Researcher: A methionine at the start of a target helix meets three aromatic rings from an 88-residue minibinder.

The target is a transcriptional regulator-like protein from Paenibacillus larvae: MAHEMWELYSRVAQSAALGDVRAWAKLDLTMPQLKILLILSKKEASIGHLADLLDTTMPSMTGIIDRLEKLELVERTVSVEDRRSTLVRMTPKSRELIANLYSSGHGKFEQIMSMMSPLEREMVDLGLRIFVQALERYQEEPANSVHRTGAAFIK

The binder, which carries every replacement, starts as: SLSFDDHMFIGDFVQELANELTDDGKEVLFRADSAYEAGDYDKAEDILDDAIKSDVPKDDKKKIMYFFSDDDEDYLENVYDAIDKHNN

In silico complex, binder last:
């Protein structure tokens, strides 16, 4: 049961997108670059925080940020709170690119839902609600809320 | 952490790459992506290292290794050389 559900979840997470990723495909982005852009779409972050989130070294992260900066997808700024810290944020170019993909992804989700009967949609909705509630309880447990010290724990 | 929409987007991007690969390449890509998305970077690295030594076509190997790389040109040149030597 749990193994079969994991496989189903993985297939949903790996679902296909056609034409809606074409602008991104022209940029030849790597997985780390893609994850960094998605993280920054929520909030700007220091290079150290990004390195911790991707479980990599500062030199490695600095190199990735340098390449994203050359692509004009991110820019560096100085932190107001810690002037020794460099913050990285998305440029208008990458924000527009992300916004277009989210709208395309939402449309794909709606198309998938439209292939289900009303009853099937209700069953999926219930299943997703149960899963999200379990996920929230998991995240609230002390053992699963361990924070790193220093730069990684900013808020 | 990444939202459901972020995971859908990553999945769409991974599928775009998969459409360029043979079935053998797709299997490596999806296994490595699954490990990487789960945060098991050691497992992802093991899968990729095994793929270099496998019968997967070299063009598939190069695309997969590029996708999971830090886009470091020196590293990629070394990896591409290893792939070429193994498949030749």
């Amino acid at each position: 049961m749990a193994h079969e559900m994991w496989e189903l979840y993985s297939r949903v997470a790996q679902s296909a997108a056609l034409g809606d990723v074409r602008a991104w495909a022209k940029l030849d982005l790597t997985m780390p670059q893609l994850k960094i852009l998605l993280i920054l779409s929520k909030k700007e972050a220091s290079i150290g925080h990004l390195a911790d989130l991707l479980d990599t070294t500062m030199p490695s992260m600095t190199g990735i940020i340098d390449r994203l900066e050359k692509l004009e997808l991110v820019e560096r700024t100085v932190s107001v709170e810690d002037r020794r810290s460099t913050l990285v944020r998305m440029t208008p170019k990458s924000r527009e690119l992300i916004a277009n993909l989210y709208s395309s992804g939402h449309g794909k989700f709606e198309q998938i839902m439209s292939m289900m009967s009303p009853l099937e949609r209700e069953m999926v909705d219930l299943g997703l609600r149960i899963f999200v509630q379990a996920l929230e309880r998991y995240q609230e447990e002390p053992a699963n809320s361990v924070h790193r010290t220093g730069a990684a724990f900013i808020k | 952490s990444l939202s459901f929409d972020d995971h859908m987007f990553i999945g769409d991007f991974v599928q775009e790459l998969a459409n360029e690969l043979t079935d053998d390449g797709k299997e490596v890509l999806f296994r490595a992506d699954s490990a990487y998305e789960a945060g098991d970077y050691d497992k992802a690295e093991d899968i990729l290292d095994d793929a270099i030594k496998s019968d997967v076509p070299k063009d598939d190997k190069k695309k997969i290794m590029y996708f999971f790389s830090d886009d470091d040109e020196d590293y990629l040149e070394n990896v591409y050389d290893a792939i070429d030597k193994h498949n030749n």

Modeller: Structures and outcomes here are all computed, with nothing measured in a lab. Each candidate is compared with the parent sequence, the best so far.

Researcher: Take leucine in place of Asp12, which touches target Ala17 and Val21, and tyrosine in place of Phe30, which has no stable contact. Does this compromise binding?

Modeller: No, it's a predicted improvement, and both carry forward. Leu12 meets target Leu18, Val21 and Leu101, a greasy patch that probably suits it better than a charge. Tyr30 makes no stable contact, though its effect isn't separated.

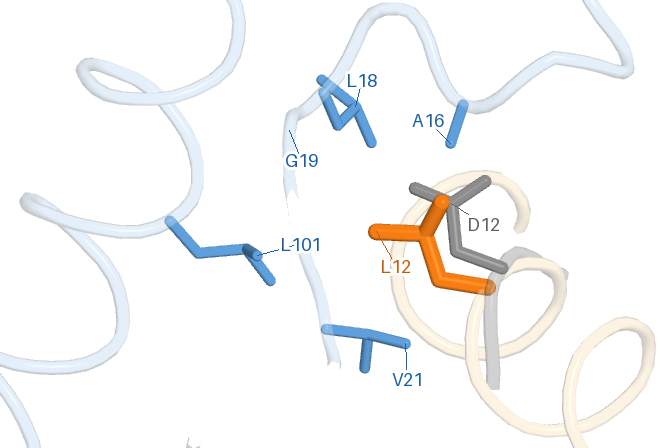
Leucine (orange) in place of Asp12 (gray, overlaid on the new pose), with target Leu18, Val21 and Leu101 (blue). Here and below, any dashes link polar atoms that lie close in one sampled model; the description keeps to bonds found in a majority of the models.

Researcher: Binder Phe9 rests against target Leu34, Leu38 and Leu101. How does isoleucine in place of Phe9 look?

Modeller: Promising: predicted binding improves, and it stays. Ile9 touches target Leu38, Leu101 and Tyr102, and binder Asp6 gains a hydrogen bond to that tyrosine. The smaller side chain may let the helix settle better.

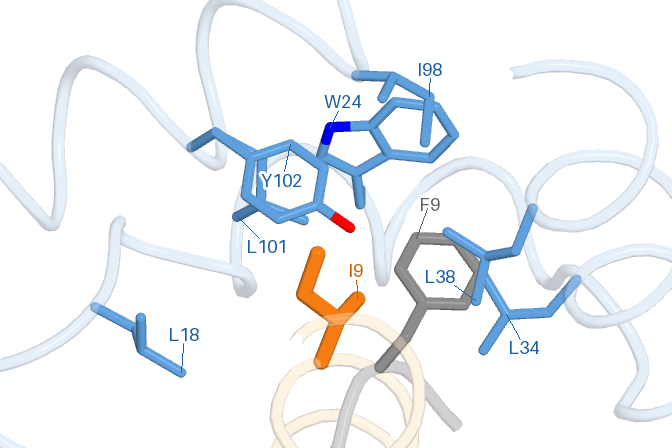
Isoleucine in place of Phe9, with target Leu34, Leu38, Leu101 and Tyr102.

Researcher: Next come isoleucine in place of Phe13, which touches target Val21, Trp24 and Leu34, and glycine in place of Asp71, whose backbone bonds to target Arg67. Do they help or hurt?

Modeller: They help, in the prediction, and both join the parent sequence. Ile13 keeps those partners in a shifted pose, while Gly71 only grazes the target. A compact hydrophobe or a more flexible loop could be responsible.

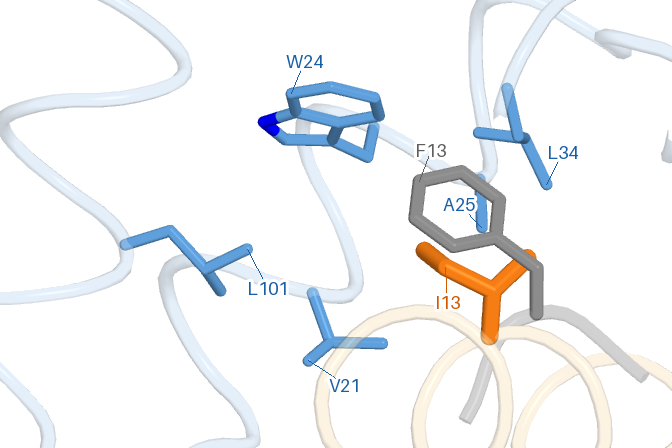
Isoleucine in place of Phe13, with target Val21, Trp24 and Leu34.

Researcher: Binder Ser69 hydrogen-bonds through its backbone to target Thr30. Claim: with phenylalanine in place of Ser69, binding stays about equal. True or false?

Modeller: False; it's predicted to bind worse. That bond disappears, as does the one from binder Tyr66 to target Asp28. The ring only brushes the target, and its bulk may displace the loop.

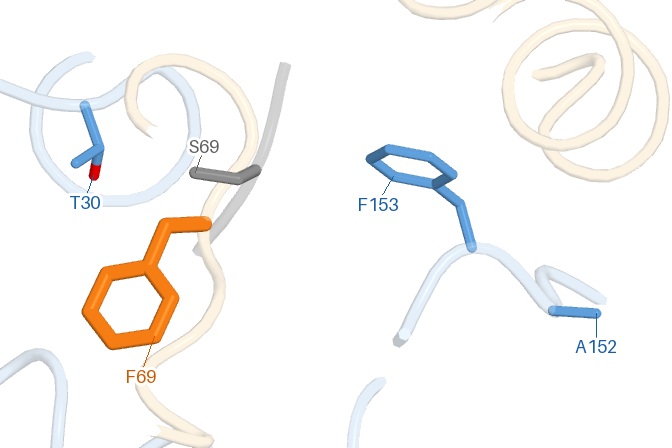
Phenylalanine in place of Ser69, with target Thr30, Ala152 and Phe153.

Researcher: Binder Tyr66 bonds to the backbone of target Asp28 and touches target Thr30; binder Asp72 grazes target Arg67. Does glycine in place of Tyr66, with leucine in place of Asp72, compromise binding?

Modeller: Yes, severely, as modelled. Leu72 reaches target Gly63, but the tyrosine's packing and bond go, along with backbone bonds from binder Ser69 and Asp70. Losing the ring is the likelier cause, though it isn't isolated.

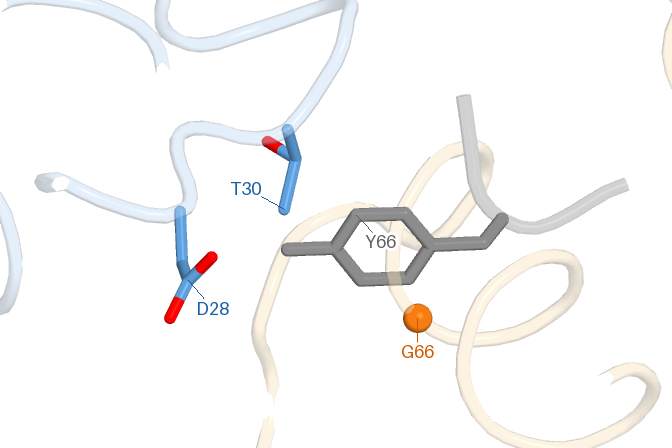
Glycine in place of Tyr66, with target Asp28 and Thr30.

Researcher: Consider glutamine in place of Ser1, which skims target Leu53, and aspartate in place of Tyr75, which has no consistent partner. How does that look?

Modeller: Unremarkable, with predicted binding about unchanged, so the parent sequence stands. Neither new residue engages the target more than the old, which probably explains it.

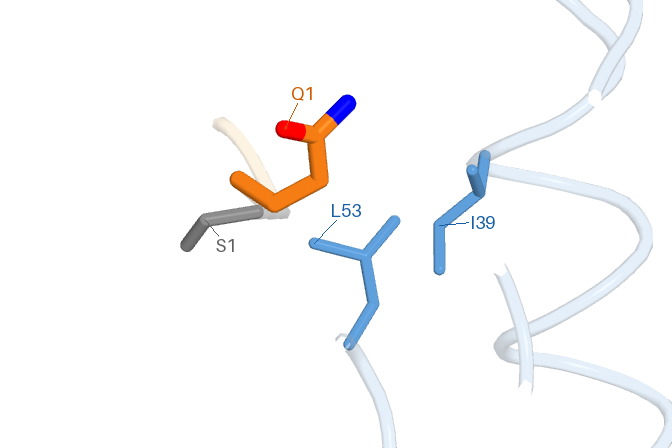
Glutamine in place of Ser1, with target Ile39 and Leu53.

Researcher: Now take lysine in place of Glu37, which lacks stable contacts, and leucine in place of Ser69, the partner of target Thr30. Help or hurt?

Modeller: It hurts predicted binding. Neither new residue holds a contact, and position 69 again loses its backbone bond. Together with the phenylalanine result, this suggests bulk fits poorly there, though Lys37 may contribute.

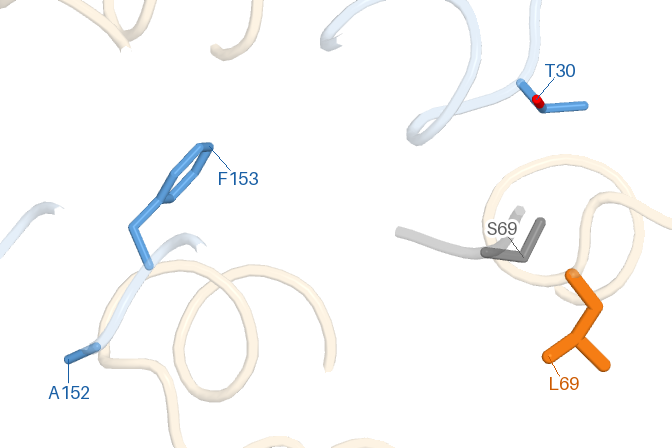
Leucine in place of Ser69, with target Thr30, Ala152 and Phe153.

Researcher: Binder Gln15 lies against target Gln14. Claim: a candidate with glutamate in place of Gln15 binds about as well as the parent sequence. True or false?

Modeller: True, they're predicted to bind about equally, and Gln15 stays. Glu15 loses the contact, so it probably matters little, or packing gained elsewhere compensates.

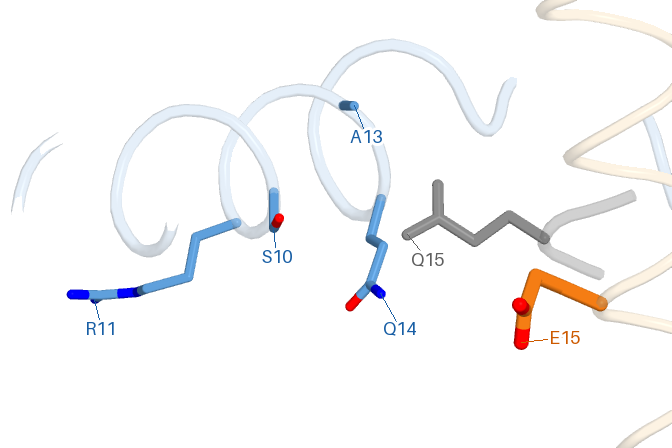
Glutamate in place of Gln15, with target Arg11 and Gln14.

Researcher: Binder Glu16 touches target Val21 and Ala25; binder Phe67 touches target Thr30, Met31 and Leu34. Does arginine in place of Glu16, with histidine in place of Phe67, compromise binding?

Modeller: Yes, it's expected to. Of those partners, Arg16 keeps only Ala25 and His67 only Met31, with their backbone hydrogen bond intact. A smaller, polar ring plausibly covers this patch less well, but either replacement could be responsible.

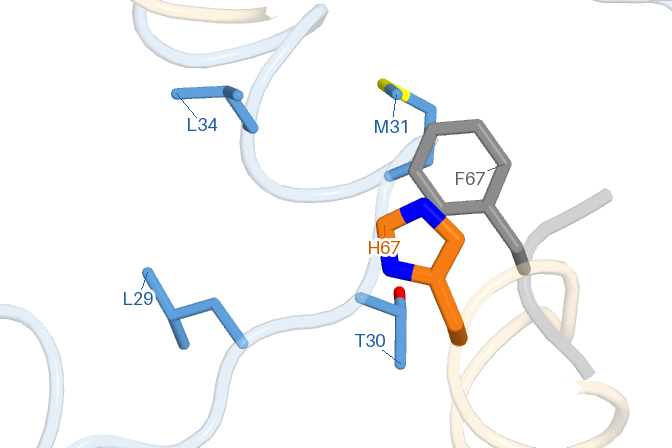
Histidine in place of Phe67, with target Thr30, Met31 and Leu34.

Researcher: Binder Asp70 bonds to target Ser60, touches target Ile64 and forms a salt bridge with target Arg67; binder Met65 has no regular partner. How does asparagine in place of Asp70, with phenylalanine in place of Met65, look?

Modeller: Unremarkable: computed binding is about the same, and neither is kept. Asn70 retains only the Ile64 contact, and Phe65 finds none. Binder Phe4 now meets target Tyr9, but the contacts don't clearly explain why losing the polar bonds costs so little.

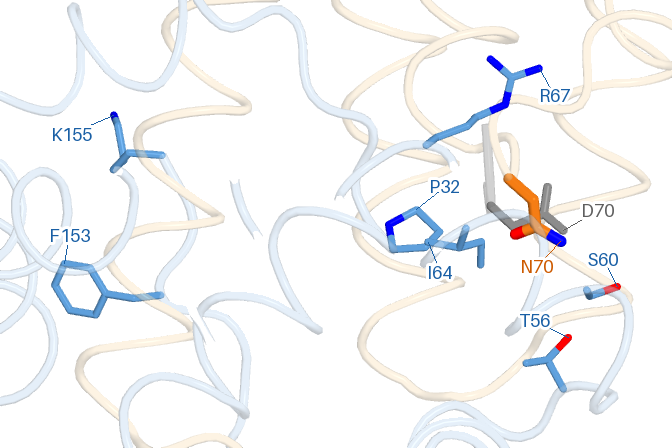
Asparagine in place of Asp70, with target Ser60, Ile64 and Arg67.

Researcher: Try threonine in place of Tyr66, the partner of target Asp28 and Thr30, and tryptophan in place of Phe68, which leans on target Met31. Do they help or hurt?

Modeller: They hurt predicted binding badly. Trp68 still meets the methionine, but Thr66 only skims target Thr30. Threonine is probably too short to make tyrosine's hydrogen bond, and the larger ring at 68 may also cost something.

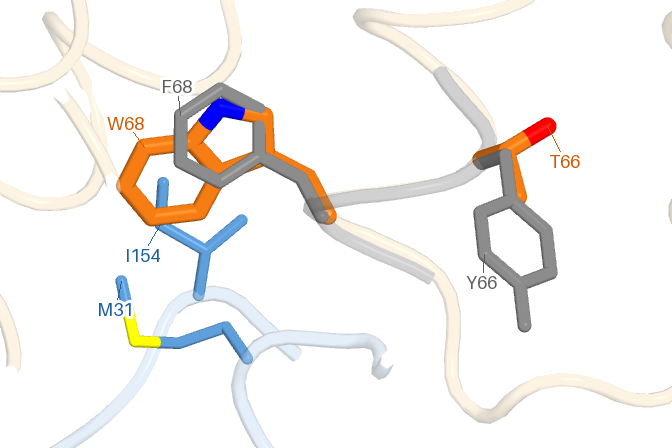
Threonine in place of Tyr66 and tryptophan in place of Phe68, the old binder overlaid on the new pose, with target Met31 and Ile154.

Researcher: Binder Ile10 touches target Lys35 and Leu38, and binder Leu12 now touches target Ala13 and Val21. Claim: threonine in place of Ile10, with serine in place of Leu12, leaves binding about equal. True or false?

Modeller: False; modelled binding is worse. Thr10 meets target Met31 and Leu34, Ser12 makes only glancing contacts, and binder Phe67 loses some packing. Both replacements put hydroxyls against largely nonpolar surface, a likely penalty.

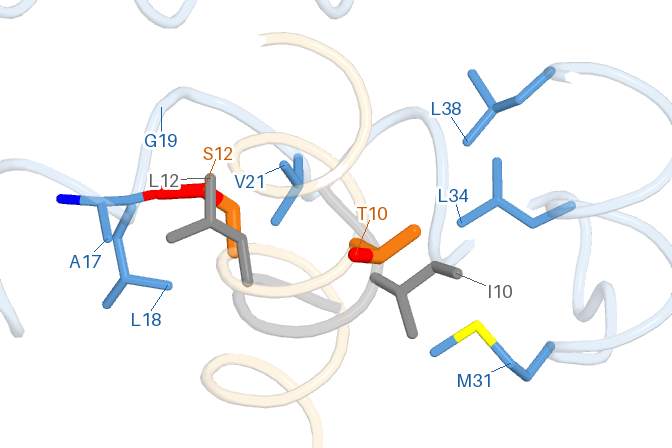
Serine in place of Leu12 and threonine in place of Ile10, with target Val21, Met31, Leu34 and Leu38.

Researcher: Neither binder Phe4 nor Tyr75 holds a lasting contact. Does aspartate in place of Phe4, with phenylalanine in place of Tyr75, compromise binding?

Modeller: No, it's predicted to roughly match the parent sequence, which stays. The new residues also lack stable contacts, presumably why they're tolerated.

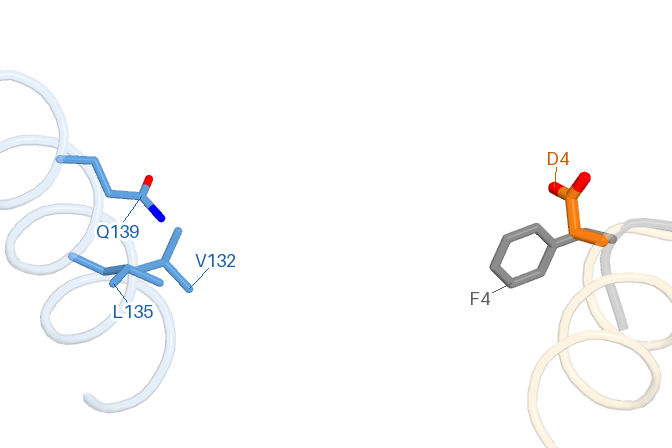
Aspartate in place of Phe4, with target Val132, Leu135 and Gln139.

Researcher: Take tyrosine in place of Leu12, beside target Ala13 and Val21, and tryptophan in place of Phe68, against target Met31. How does that look?

Modeller: Very poor; predicted binding deteriorates sharply. Tyr12 touches target Ala17, Leu18 and Val21, and Trp68 keeps the methionine, so the contacts hardly explain the drop. Both candidates with Trp68 fare badly, making it a suspect, though it never appears alone.

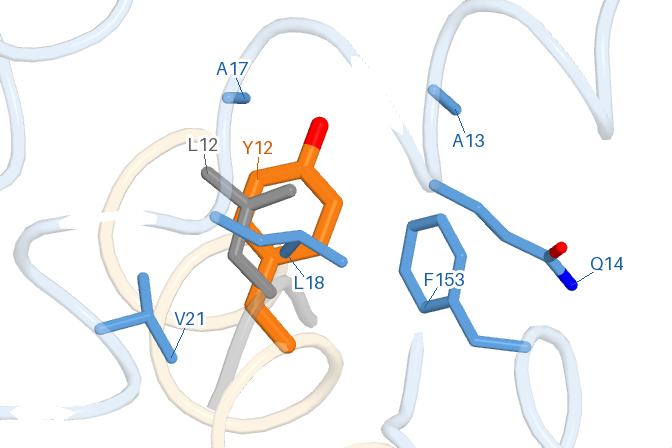
Tyrosine in place of Leu12, with target Ala17, Leu18 and Val21.

Researcher: Binder Asp6 touches target Leu38, pairs with target Lys42 and bonds to target Tyr102; binder Asp72 grazes target Arg67. Does threonine in place of Asp6, with glutamate in place of Asp72, help or hurt?

Modeller: It helps predicted binding, and both carry forward. Thr6 keeps the leucine contact, while binder Asp5 takes over the salt bridge and hydrogen bond. That neighbour may be better placed for them, though Glu72, still only grazing the arginine, could contribute.

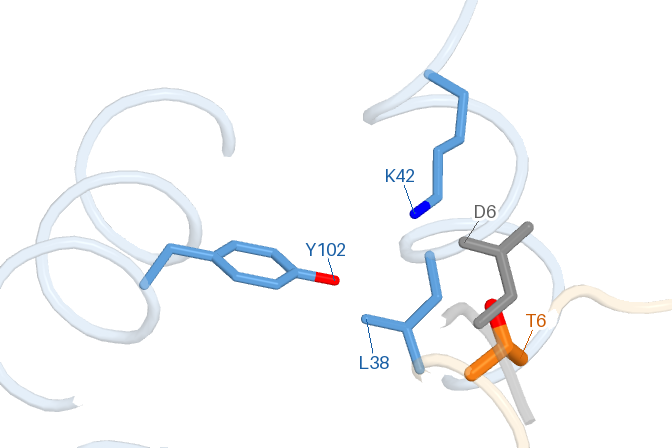
Threonine in place of Asp6, with target Leu38, Lys42 and Tyr102.

Researcher: Consider asparagine in place of Asp5, now bonded to target Lys42 and Tyr102, and threonine in place of Ile13, which touches target Leu34. Claim: binding stays about equal. True or false?

Modeller: False; predicted binding is far worse. The binder can't be placed reliably, so there are no new contacts to read. Losing the charge, the hydrophobic packing or both may be the reason.

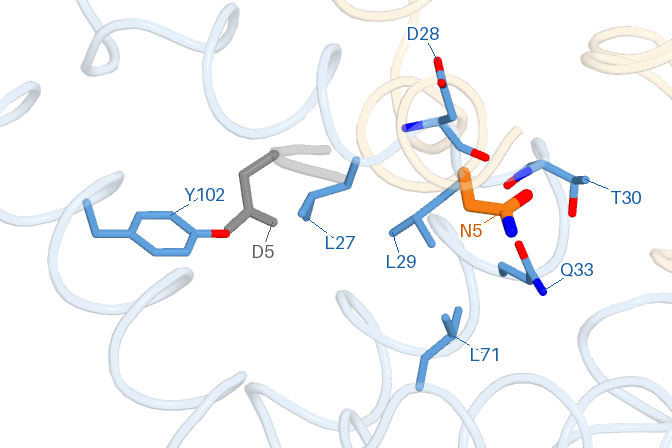
Asparagine in place of Asp5, overlaid on the parent's pose, with target Asp28, Thr30 and Tyr102.

Researcher: Which candidate comes out best overall?

Modeller: The one with Thr6, Ile9, Leu12, Ile13, Tyr30, Gly71 and Glu72. Its interface is modelled confidently, and it's predicted to bind far better than the start.

Its sequence is: SLSFDTHMIIGLIVQELANELTDDGKEVLYRADSAYEAGDYDKAEDILDDAIKSDVPKDDKKKIMYFFSDGEEDYLENVYDAIDKHNN

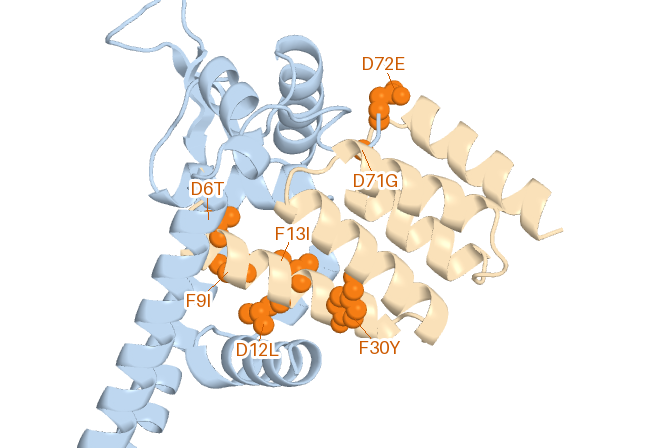
The final complex, with the target pale blue, the binder pale orange and side chains that differ from the start as orange spheres.

Researcher: What does this target want from a binder?

Modeller: On the binder's first helix, the predictions favor medium-sized aliphatic side chains at 9, 10, 12 and 13, against target Val21, Leu34, Leu38 and Leu101. They also favor a nearby acid, Asp5 in the best candidate, for target Lys42 and Tyr102. Along target Asp28 to Met31, they favor binder Tyr66 for its ring and hydrogen bond, phenylalanines at 67 and 68, and a small serine at 69.

Binder positions 1, 4, 15 and 75 appear tolerant. The predictions argue against bulk at 69 and, less certainly because the replacements come paired, against small polar residues on the helix's hydrophobic face, a short side chain at 66, histidine at 67 and tryptophan at 68.